# Substitutions in a nanobody against a Cytophagales nucleotidyltransferase domain

The target comes from a nucleotidyltransferase domain-containing protein of Cytophagales: METTYQPKALSPDQLQALSQEVKQALTELYGERLAQVVLYGSYARGDFRAESDIDYMVILNDTEVKSANEIRYMIDAVYDLSEKHTTLISVKPTSLKKYLQSDLFLYQDVRREGKVV

The starting binder is a 118-residue nanobody: EVQLVESGGGLVQPGGSLTLSCAASGSTSGIVAMAWYRQAPGKKRELVAGILDTGYTAYADSVKGRFTISRDNAKNSVYLQMNSLRAEDTAVYYCAVLQLRTKKGFHWGQGTLVTVSS

In silico complex, binder last:
């Protein structure tokens, strides 16, 4: 018996609405620590599939960012939005320094193809 | 294409100060960050300081407290005030802009040499 789960890609309007809600939720949670939110990955490039996550880099104005700690801090808000929009939201918290400095392919891709939310 | 023109490099004694300037011109829409990087001989290019279009800043640990980045959005210009210079600050300093949704992401100036020597 095949599963009945059939993920659907978000339309441009649905993506815009989700991105604004993500930005709002993170602004309420982080305040002045939130430097920028950047949509990246397949939804930023436009080559997403129905099963694709919606990827956001969460740039914080902290000198150091411990990704696991920040994920635990924001996970309830992210989960609520994932349920509301029936999609998978992936978050990557980072510092502004690392966003500008890192040579890792993820950061290079975000700098080339990202969209500021 | 965006063009970057750096100025302000030169020879200075330890403990001295310099101000670097960089102006962006041409296709400047979509610039979300401006930054200074440096490269000493035989070393990797490294971030010195960066500033977002919204004013948030970041600094390399080695320059924090001594260097200050600022920008003038109306002029598309970025400045680096360098105080308490040390011999290890000797490098070619590159202005860079981050312009999202371009093939390169970062766009680089030609560089300006800063030499700190007694």
């Amino acid at each position: 018996m095949e599963t009945t789960y059939q993920p659907k890609a978000l339309s441009p309007d649905q993506l815009q609405a989700l991105s604004q809600e993500v930005k709002q939720a993170l602004t309420e949670l982080y305040g002045e620590r939130l430097a920028q939110v950047v949509l990246y990955g397949s939804y930023a490039r436009g080559d997403f599939r129905a099963e694709s996550d919606i990827d956001y880099m969460v740039i914080l104005n902290d000198t150091e960012v411990k990704s696991a700690n920040e994920i635990r801090y924001m996970i309830d808000a992210v989960y609520d939005l994932s349920e509301k929009h029936t999609t998978l939201i992936s978050v990557k918290p980072t510092s502004l320094k690392k966003y500008l400095q890192s040579d890792l392919f993820l950061y290079q891709d975000v700098r080339r193809e990202g969209k500021v939310v | 294409e965006v063009q970057l023109v750096e100025s302000g490099g030169g020879l200075v004694q330890p403990g001295g100060s310099l101000t670097l300037s960089c102006a962006a011109s041409g296709s400047t829409s979509g610039i979300v960050a401006m930054a200074w990087y440096r490269q000493a001989p035989g070393k990797k290019r490294e971030l010195v300081a960066g500033i977002l279009d919204t004013g948030y800043t970041a600094y390399a640990d080695s320059v924090k407290g001594r260097f200050t980045i600022s920008r003038d959005n109306a002029k598309n210009s970025v400045y680096l005030q360098m105080n308490s210079l040390r011999a290890e600050d000797t490098a070619v300093y590159y202005c860079a802009v981050l312009q999202l949704r371009t093939k390169k992401g970062f766009h680089w100036g030609q560089g300006t040499l800063v030499t700190v020597s007694s």

Residues are numbered sequentially along each chain, not by an antibody scheme. All structures and binding outcomes here are computed predictions, not measurements.

The nanobody's CDR2 lies against target Ala35 and Leu96, using Leu52, Tyr56 and Ala58. In CDR3, Leu98, Leu100 and Phe106 gather around target Arg111, while Arg101 hydrogen bonds to the target backbone. The framework also takes part: Tyr37 and Leu47 meet the helix carrying target Leu100, and Lys44 and Asp61 form salt bridges with target Asp103 and Lys97, respectively.

Each candidate is built on the best design so far, called the template, and its substitutions carry forward only if it improves on that design.

## L52T/Y56R

Binder Leu52 rests against target Ala35, Gln36 and Leu96. Binder Tyr56 contacts target Ala35 and Asn61 and hydrogen bonds to the backbone of Glu32 and Leu34. With L52T/Y56R, predicted binding weakens sharply. No reliable pose emerges, perhaps because a short threonine and a flexible arginine cannot reproduce the packing of leucine and an aromatic ring.

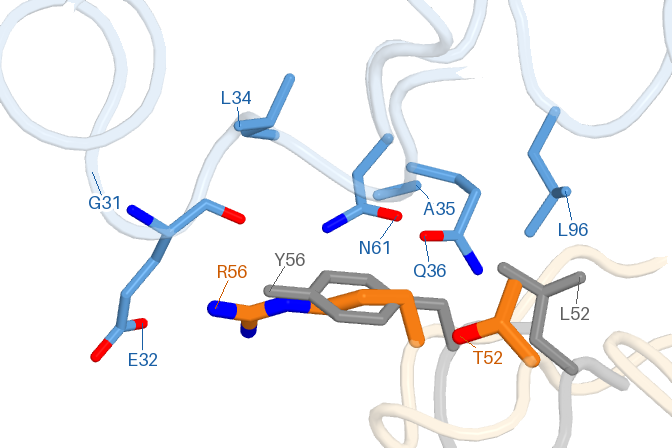
L52T/Y56R near target Glu32, Leu34, Ala35 and Leu96, with old side chains gray, new ones orange and target residues blue. Only one of the repeated predictions is pictured each time, with dashes for its possible hydrogen bonds; the description keeps to bonds found in a majority of the models.

## Y56V/A58D/K103I

Besides Tyr56, this candidate changes binder Ala58, which sits against target Leu96 and Lys97, and binder Lys103, which grazes target Arg112. Relative to the template, Y56V/A58D/K103I seems to strongly disfavor modelled complex formation.

The nanobody adopts a different pose, with Asp58 forming a salt bridge to target Lys98, Ile103 meeting target Tyr79, and Val56 making little contact. Losing the tyrosine's hydrogen bonds while placing a charge beside a leucine probably undermines the original arrangement.

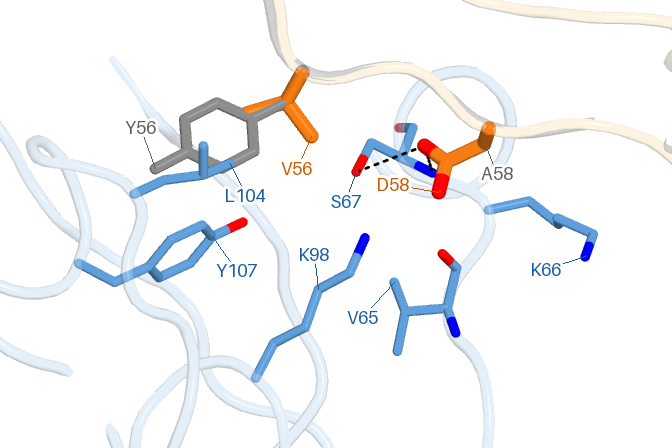
Y56V/A58D near target Lys66, Ser67 and Lys98, with the old binder laid onto the new pose.

## L98R

Binder Leu98 lies against target Tyr99 and Arg111. Against the target, the L98R variant is predicted to perform far worse than the template. It has no dependable pose, but a likely cause is a positive charge placed next to target Arg111, where leucine supplied nonpolar packing.

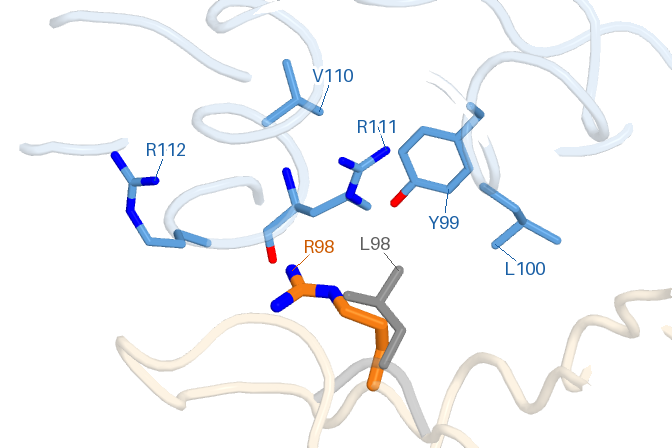
L98R near target Tyr99 and Arg111, with the variant laid onto the earlier pose.

## L52Q

Binder Leu52, the neighbor of target Ala35, Gln36 and Leu96, now changes alone. Here is what L52Q does to this binder: it greatly lowers predicted affinity. The complex cannot be placed with confidence. Glutamine is similar in size to leucine, so the loss suggests that this position needs a nonpolar surface.

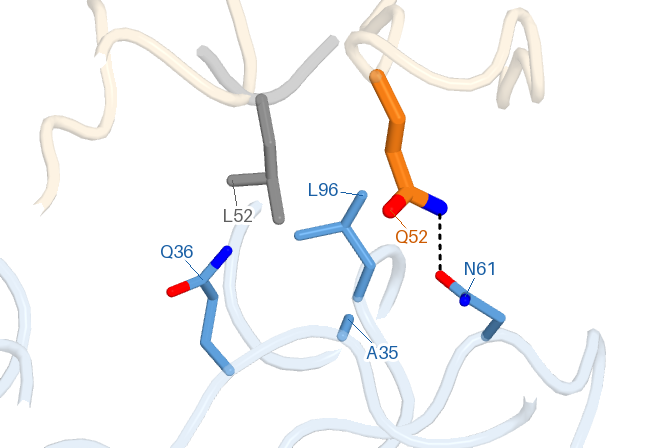
L52Q beside target Ala35, Gln36, Asn61 and Leu96.

## F106Q

Binder Phe106 presses against target Leu100 and Arg111. After F106Q, the binder is expected to bind much more loosely. Gln106 only brushes target Arg111. An aromatic ring offers a broad face to both leucine and arginine, which a slender amide probably cannot match.

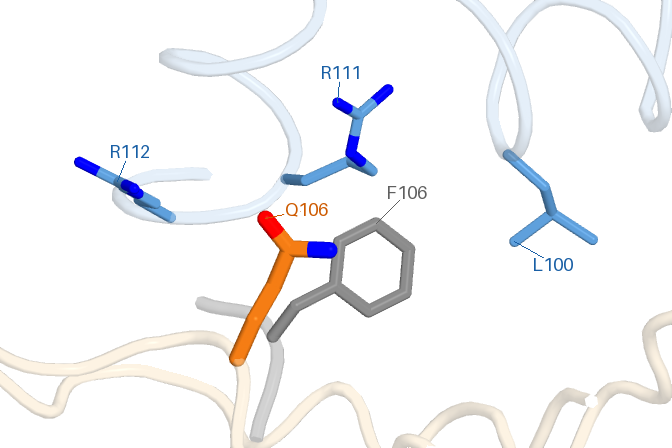
F106Q beside target Leu100, Arg111 and Arg112.

## T54M/A58M/L98D

Binder Thr54 skims target Ala35, while Ala58 contacts target Leu96 and Lys97, and Leu98 contacts target Tyr99 and Arg111. With T54M/A58M/L98D, computed binding falls steeply, and no convincing pose remains. Methionine may crowd position 58, and aspartate removes nonpolar packing at 98, but their effects cannot be separated.

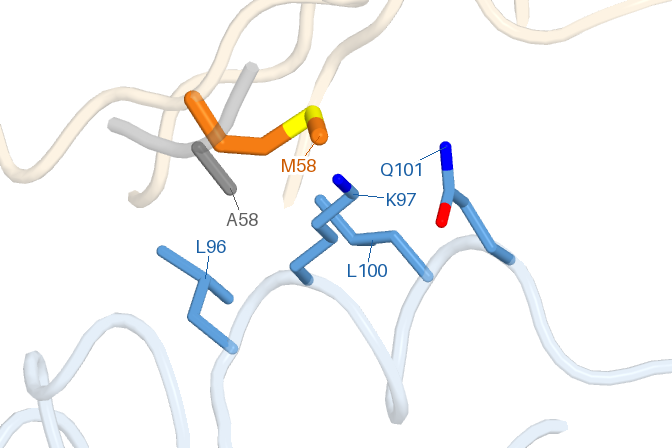
A58M beside target Leu96, Lys97, Leu100 and Gln101.

## V32Q/A33I/K104W

Binder Val32, Ala33 and Lys104 lightly touch target Val116, Leu100 and Arg112, respectively. Relative to the template, V32Q/A33I/K104W is predicted to make complex formation much less favorable.

Gln32 now contacts target Val116 and Ile33 meets target Tyr99, while Trp104 stays peripheral. The pose shifts, and CDR3 gains backbone hydrogen bonds, but binder Tyr56 loses its bond to target Glu32, and binder Leu47 and Leu52 lose some packing. The added bulk may displace contacts worth more than those it creates.

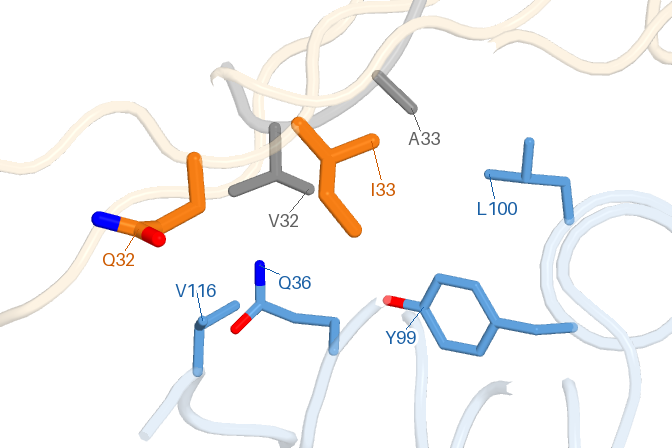
V32Q/A33I near target Gln36, Tyr99, Leu100 and Val116.

## T54F/T57V/K104Y

These binder residues make only glancing contacts: Thr54 with target Ala35, Thr57 with target Asn61 and Leu96, and Lys104 with target Arg112. The T54F/T57V/K104Y variant performs far worse than the template in the prediction and yields no trustworthy pose. The light original contacts do not explain so large a loss.

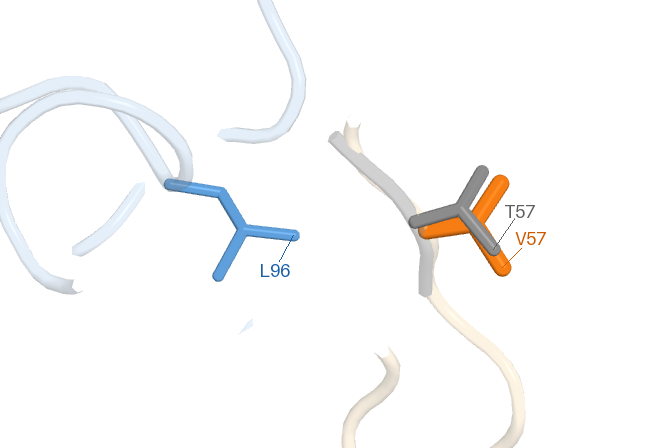
T57V beside target Leu96.

## T54N

Binder Thr54, at the edge of contact with target Ala35, changes by itself. Here is what T54N does: it raises predicted affinity, and this candidate becomes the template.

Asn54 hydrogen bonds to the backbone of target Ala35, and binder Tyr56 gains packing against target Leu34. Asparagine's polar group extends farther than threonine's, which plausibly lets it reach the backbone without disturbing its neighbors.

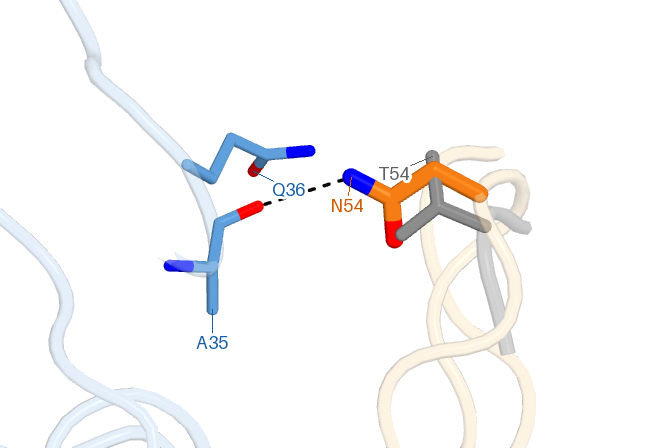
T54N beside target Ala35 and Gln36.

## L52Y/G105M

Binder Leu52 nestles against target Ala35, Gln36 and Leu96, while binder Gly105 just reaches target Arg111 and Arg112. After L52Y/G105M, the binder is predicted to bind far more loosely, with no reliable pose. Tyrosine may be too large for the leucine's space, although methionine could also distort CDR3.

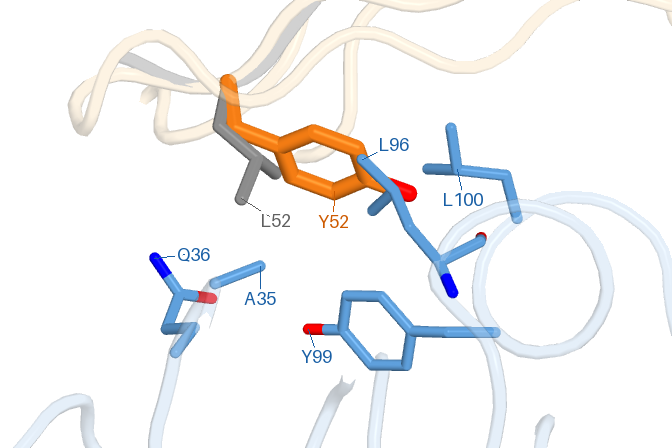
L52Y near target Ala35, Gln36 and Leu96, with the variant laid onto the earlier pose.

## Y59N/L98K/L100H

Binder Tyr59 grazes target Lys97. Binder Leu98 and Leu100 share target Arg111 and also contact target Tyr99 and Gly114, respectively. With Y59N/L98K/L100H, modelled binding weakens greatly.

In a shifted pose, Lys98 hydrogen bonds to the backbone of target Gly114, His100 and Asn59 make little contact, and binder Tyr56 loses its hold on target Leu34. As with L98R and L98D, a charge at position 98 is a plausible cause.

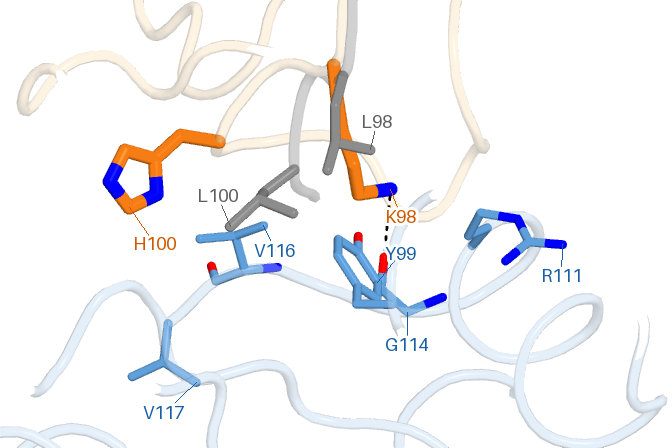
L98K/L100H near target Tyr99, Arg111, Gly114 and Val116, with the old binder laid onto the new pose.

## G50V

Binder Gly50 scarcely contacts target Leu100. Relative to the template, G50V seems to disfavor complex formation in the model, though less severely than the preceding candidate.

Val50 does pack against that leucine. However, binder Tyr37 switches its hydrogen bond from the target Leu100 backbone to Gln101, and binder Tyr56 loses its bond to target Leu34. Glycine may be what lets the surrounding residues seat properly.

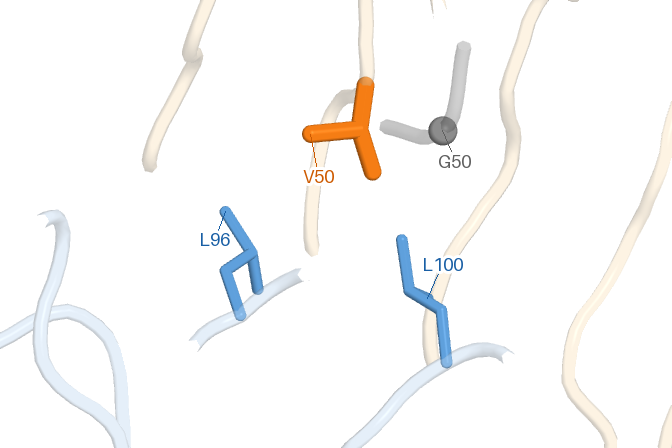
G50V beside target Leu96 and Leu100.

## Y59M

Binder Tyr59 has only a marginal contact with target Lys97. Against the target, the Y59M variant is predicted to perform about on par with the template and is not kept. Met59 makes the same faint contact, suggesting that this side chain contributes little to the interface.

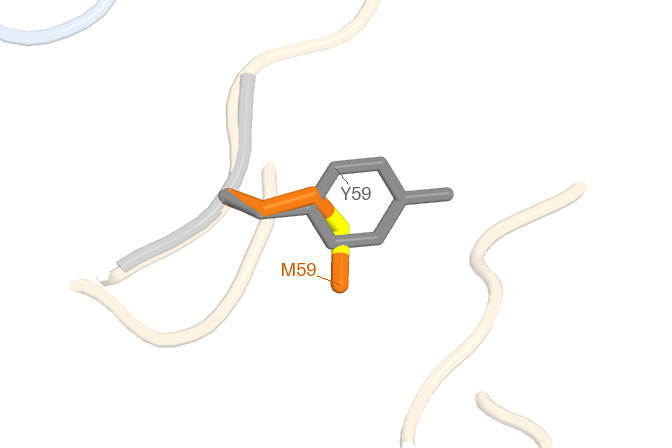
Y59M, with no target residue close enough to be drawn.

## V32F/K103G

In the current template, binder Val32 rests on target Val116 and binder Lys103 skims target Arg112. Here is what V32F/K103G does to this binder: it raises computed affinity, so both substitutions carry forward.

Phe32 spans target Gln36, Tyr99 and Val116, and Gly103 forms a backbone-to-backbone hydrogen bond with target Arg112, although binder Leu52 and Arg101 give up some contacts. The ring probably covers surface that valine cannot reach, while glycine may let CDR3 bend toward the target. Either or both could account for the gain.

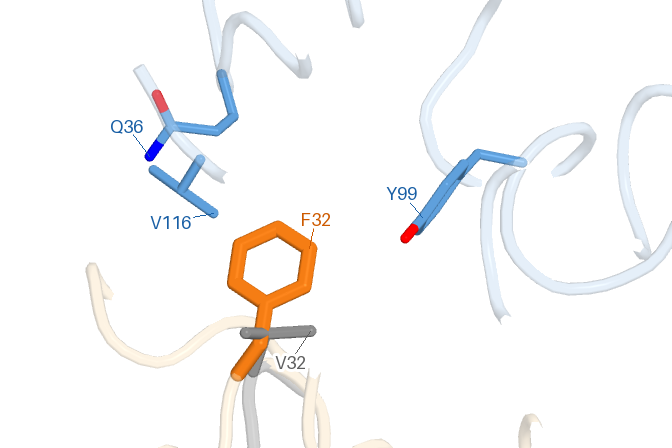
V32F beside target Gln36, Tyr99 and Val116.

## Y56L/A58T/L100Y

Binder Tyr56 bonds to the backbone of target Glu32 and Leu34, and Ala58 contacts target Leu96 and Lys97. Binder Leu100 now lies along target Gly114, Lys115 and Val116. After Y56L/A58T/L100Y, the binder is expected to hold the target much less tightly.

Leu56 packs against target Asn61 and Leu96 but has no hydroxyl for hydrogen bonding. Thr58 keeps alanine's partners, and Tyr100 retains only target Val116. The missing hydrogen bonds are a likely contributor.

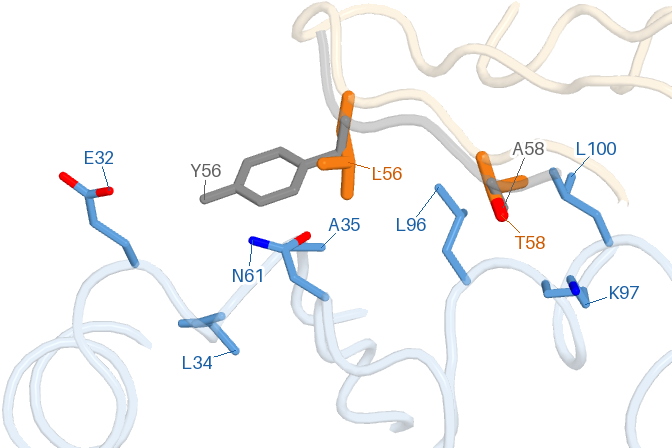
Y56L/A58T near target Glu32, Leu34, Asn61, Leu96 and Lys97.

## N54T/K104E

Binder Asn54 bonds to the target Ala35 backbone, and binder Lys104 brushes target Arg112. With N54T/K104E, predicted binding drops sharply. Glu104 gains a backbone hydrogen bond to target Arg112, but Thr54 loses the bond to Ala35. This agrees with the earlier benefit of asparagine, though glutamate may add a cost of its own.

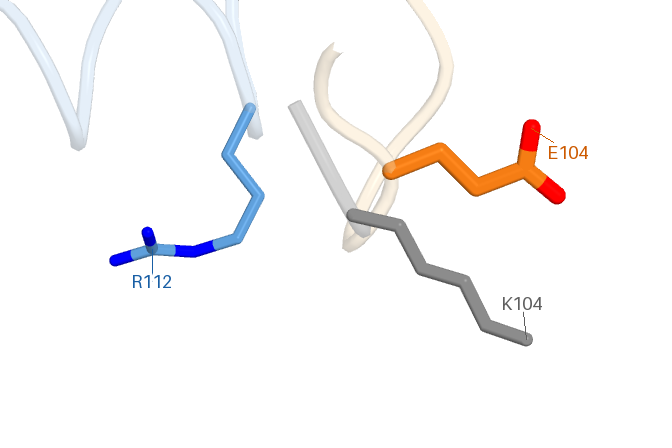
K104E beside target Arg112.

## A33V/R101G/G105D

Binder Ala33 lightly touches target Leu100, Arg101 has no steady partner in this template, and Gly105 grazes target Arg111 and Arg112. Relative to the template, A33V/R101G/G105D seems to favor modelled complex formation, and all three substitutions are kept.

Val33 packs against target Leu100, Asp105 forms a salt bridge with target Arg111, and Gly101 stays unengaged. Removing a positive charge and adding a negative one plausibly suits this arginine-bearing helix, while valine may fill a small gap. Their separate contributions are unknown.

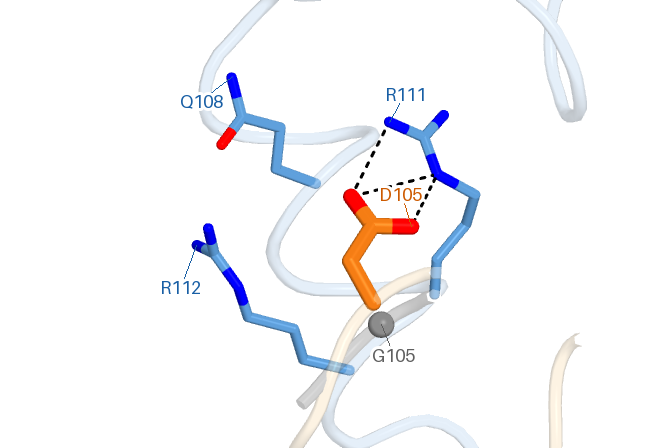
G105D beside target Gln108, Arg111 and Arg112.

## V32F/A33V/T54N/R101G/K103G/G105D

The best design combines these six substitutions. It has a confidently modelled interface and is predicted to bind far better than the start.

Its sequence is: EVQLVESGGGLVQPGGSLTLSCAASGSTSGIFVMAWYRQAPGKKRELVAGILDNGYTAYADSVKGRFTISRDNAKNSVYLQMNSLRAEDTAVYYCAVLQLGTGKDFHWGQGTLVTVSS

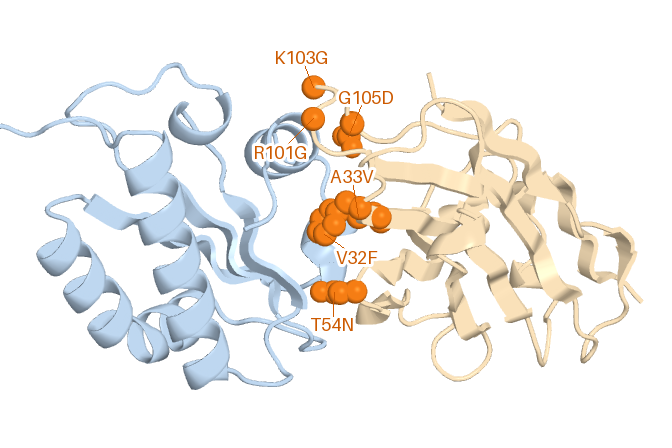
The whole final complex, with the target pale blue, the binder pale orange and side chains that differ from the start as orange spheres.

## What this target wants from a binder

The predictions favor a nonpolar center. Binder Leu52 and Ala58 cover target Leu96, binder Val33 and Leu47 cover target Leu100, and binder Leu98 and Phe106 lie against target Arg111. Binder Phe32 extends this surface across target Tyr99 and Val116. The evidence is most direct at positions 52, 98 and 106, where a single polar or charged substitution is very costly.

Around that center, the favored design hydrogen bonds to the target backbone through Tyr37, Asn54 and Tyr56, and its acidic Asp61 and Asp105 pair with target Lys97 and Arg111. Glycine appears to suit binder position 50 and possibly 103, while position 59 tolerates methionine.

The predictions argue against a charge at binder position 98, against replacing Leu52 or Tyr56, and against added bulk that gains a local contact at the expense of the hydrogen bonds made by CDR2.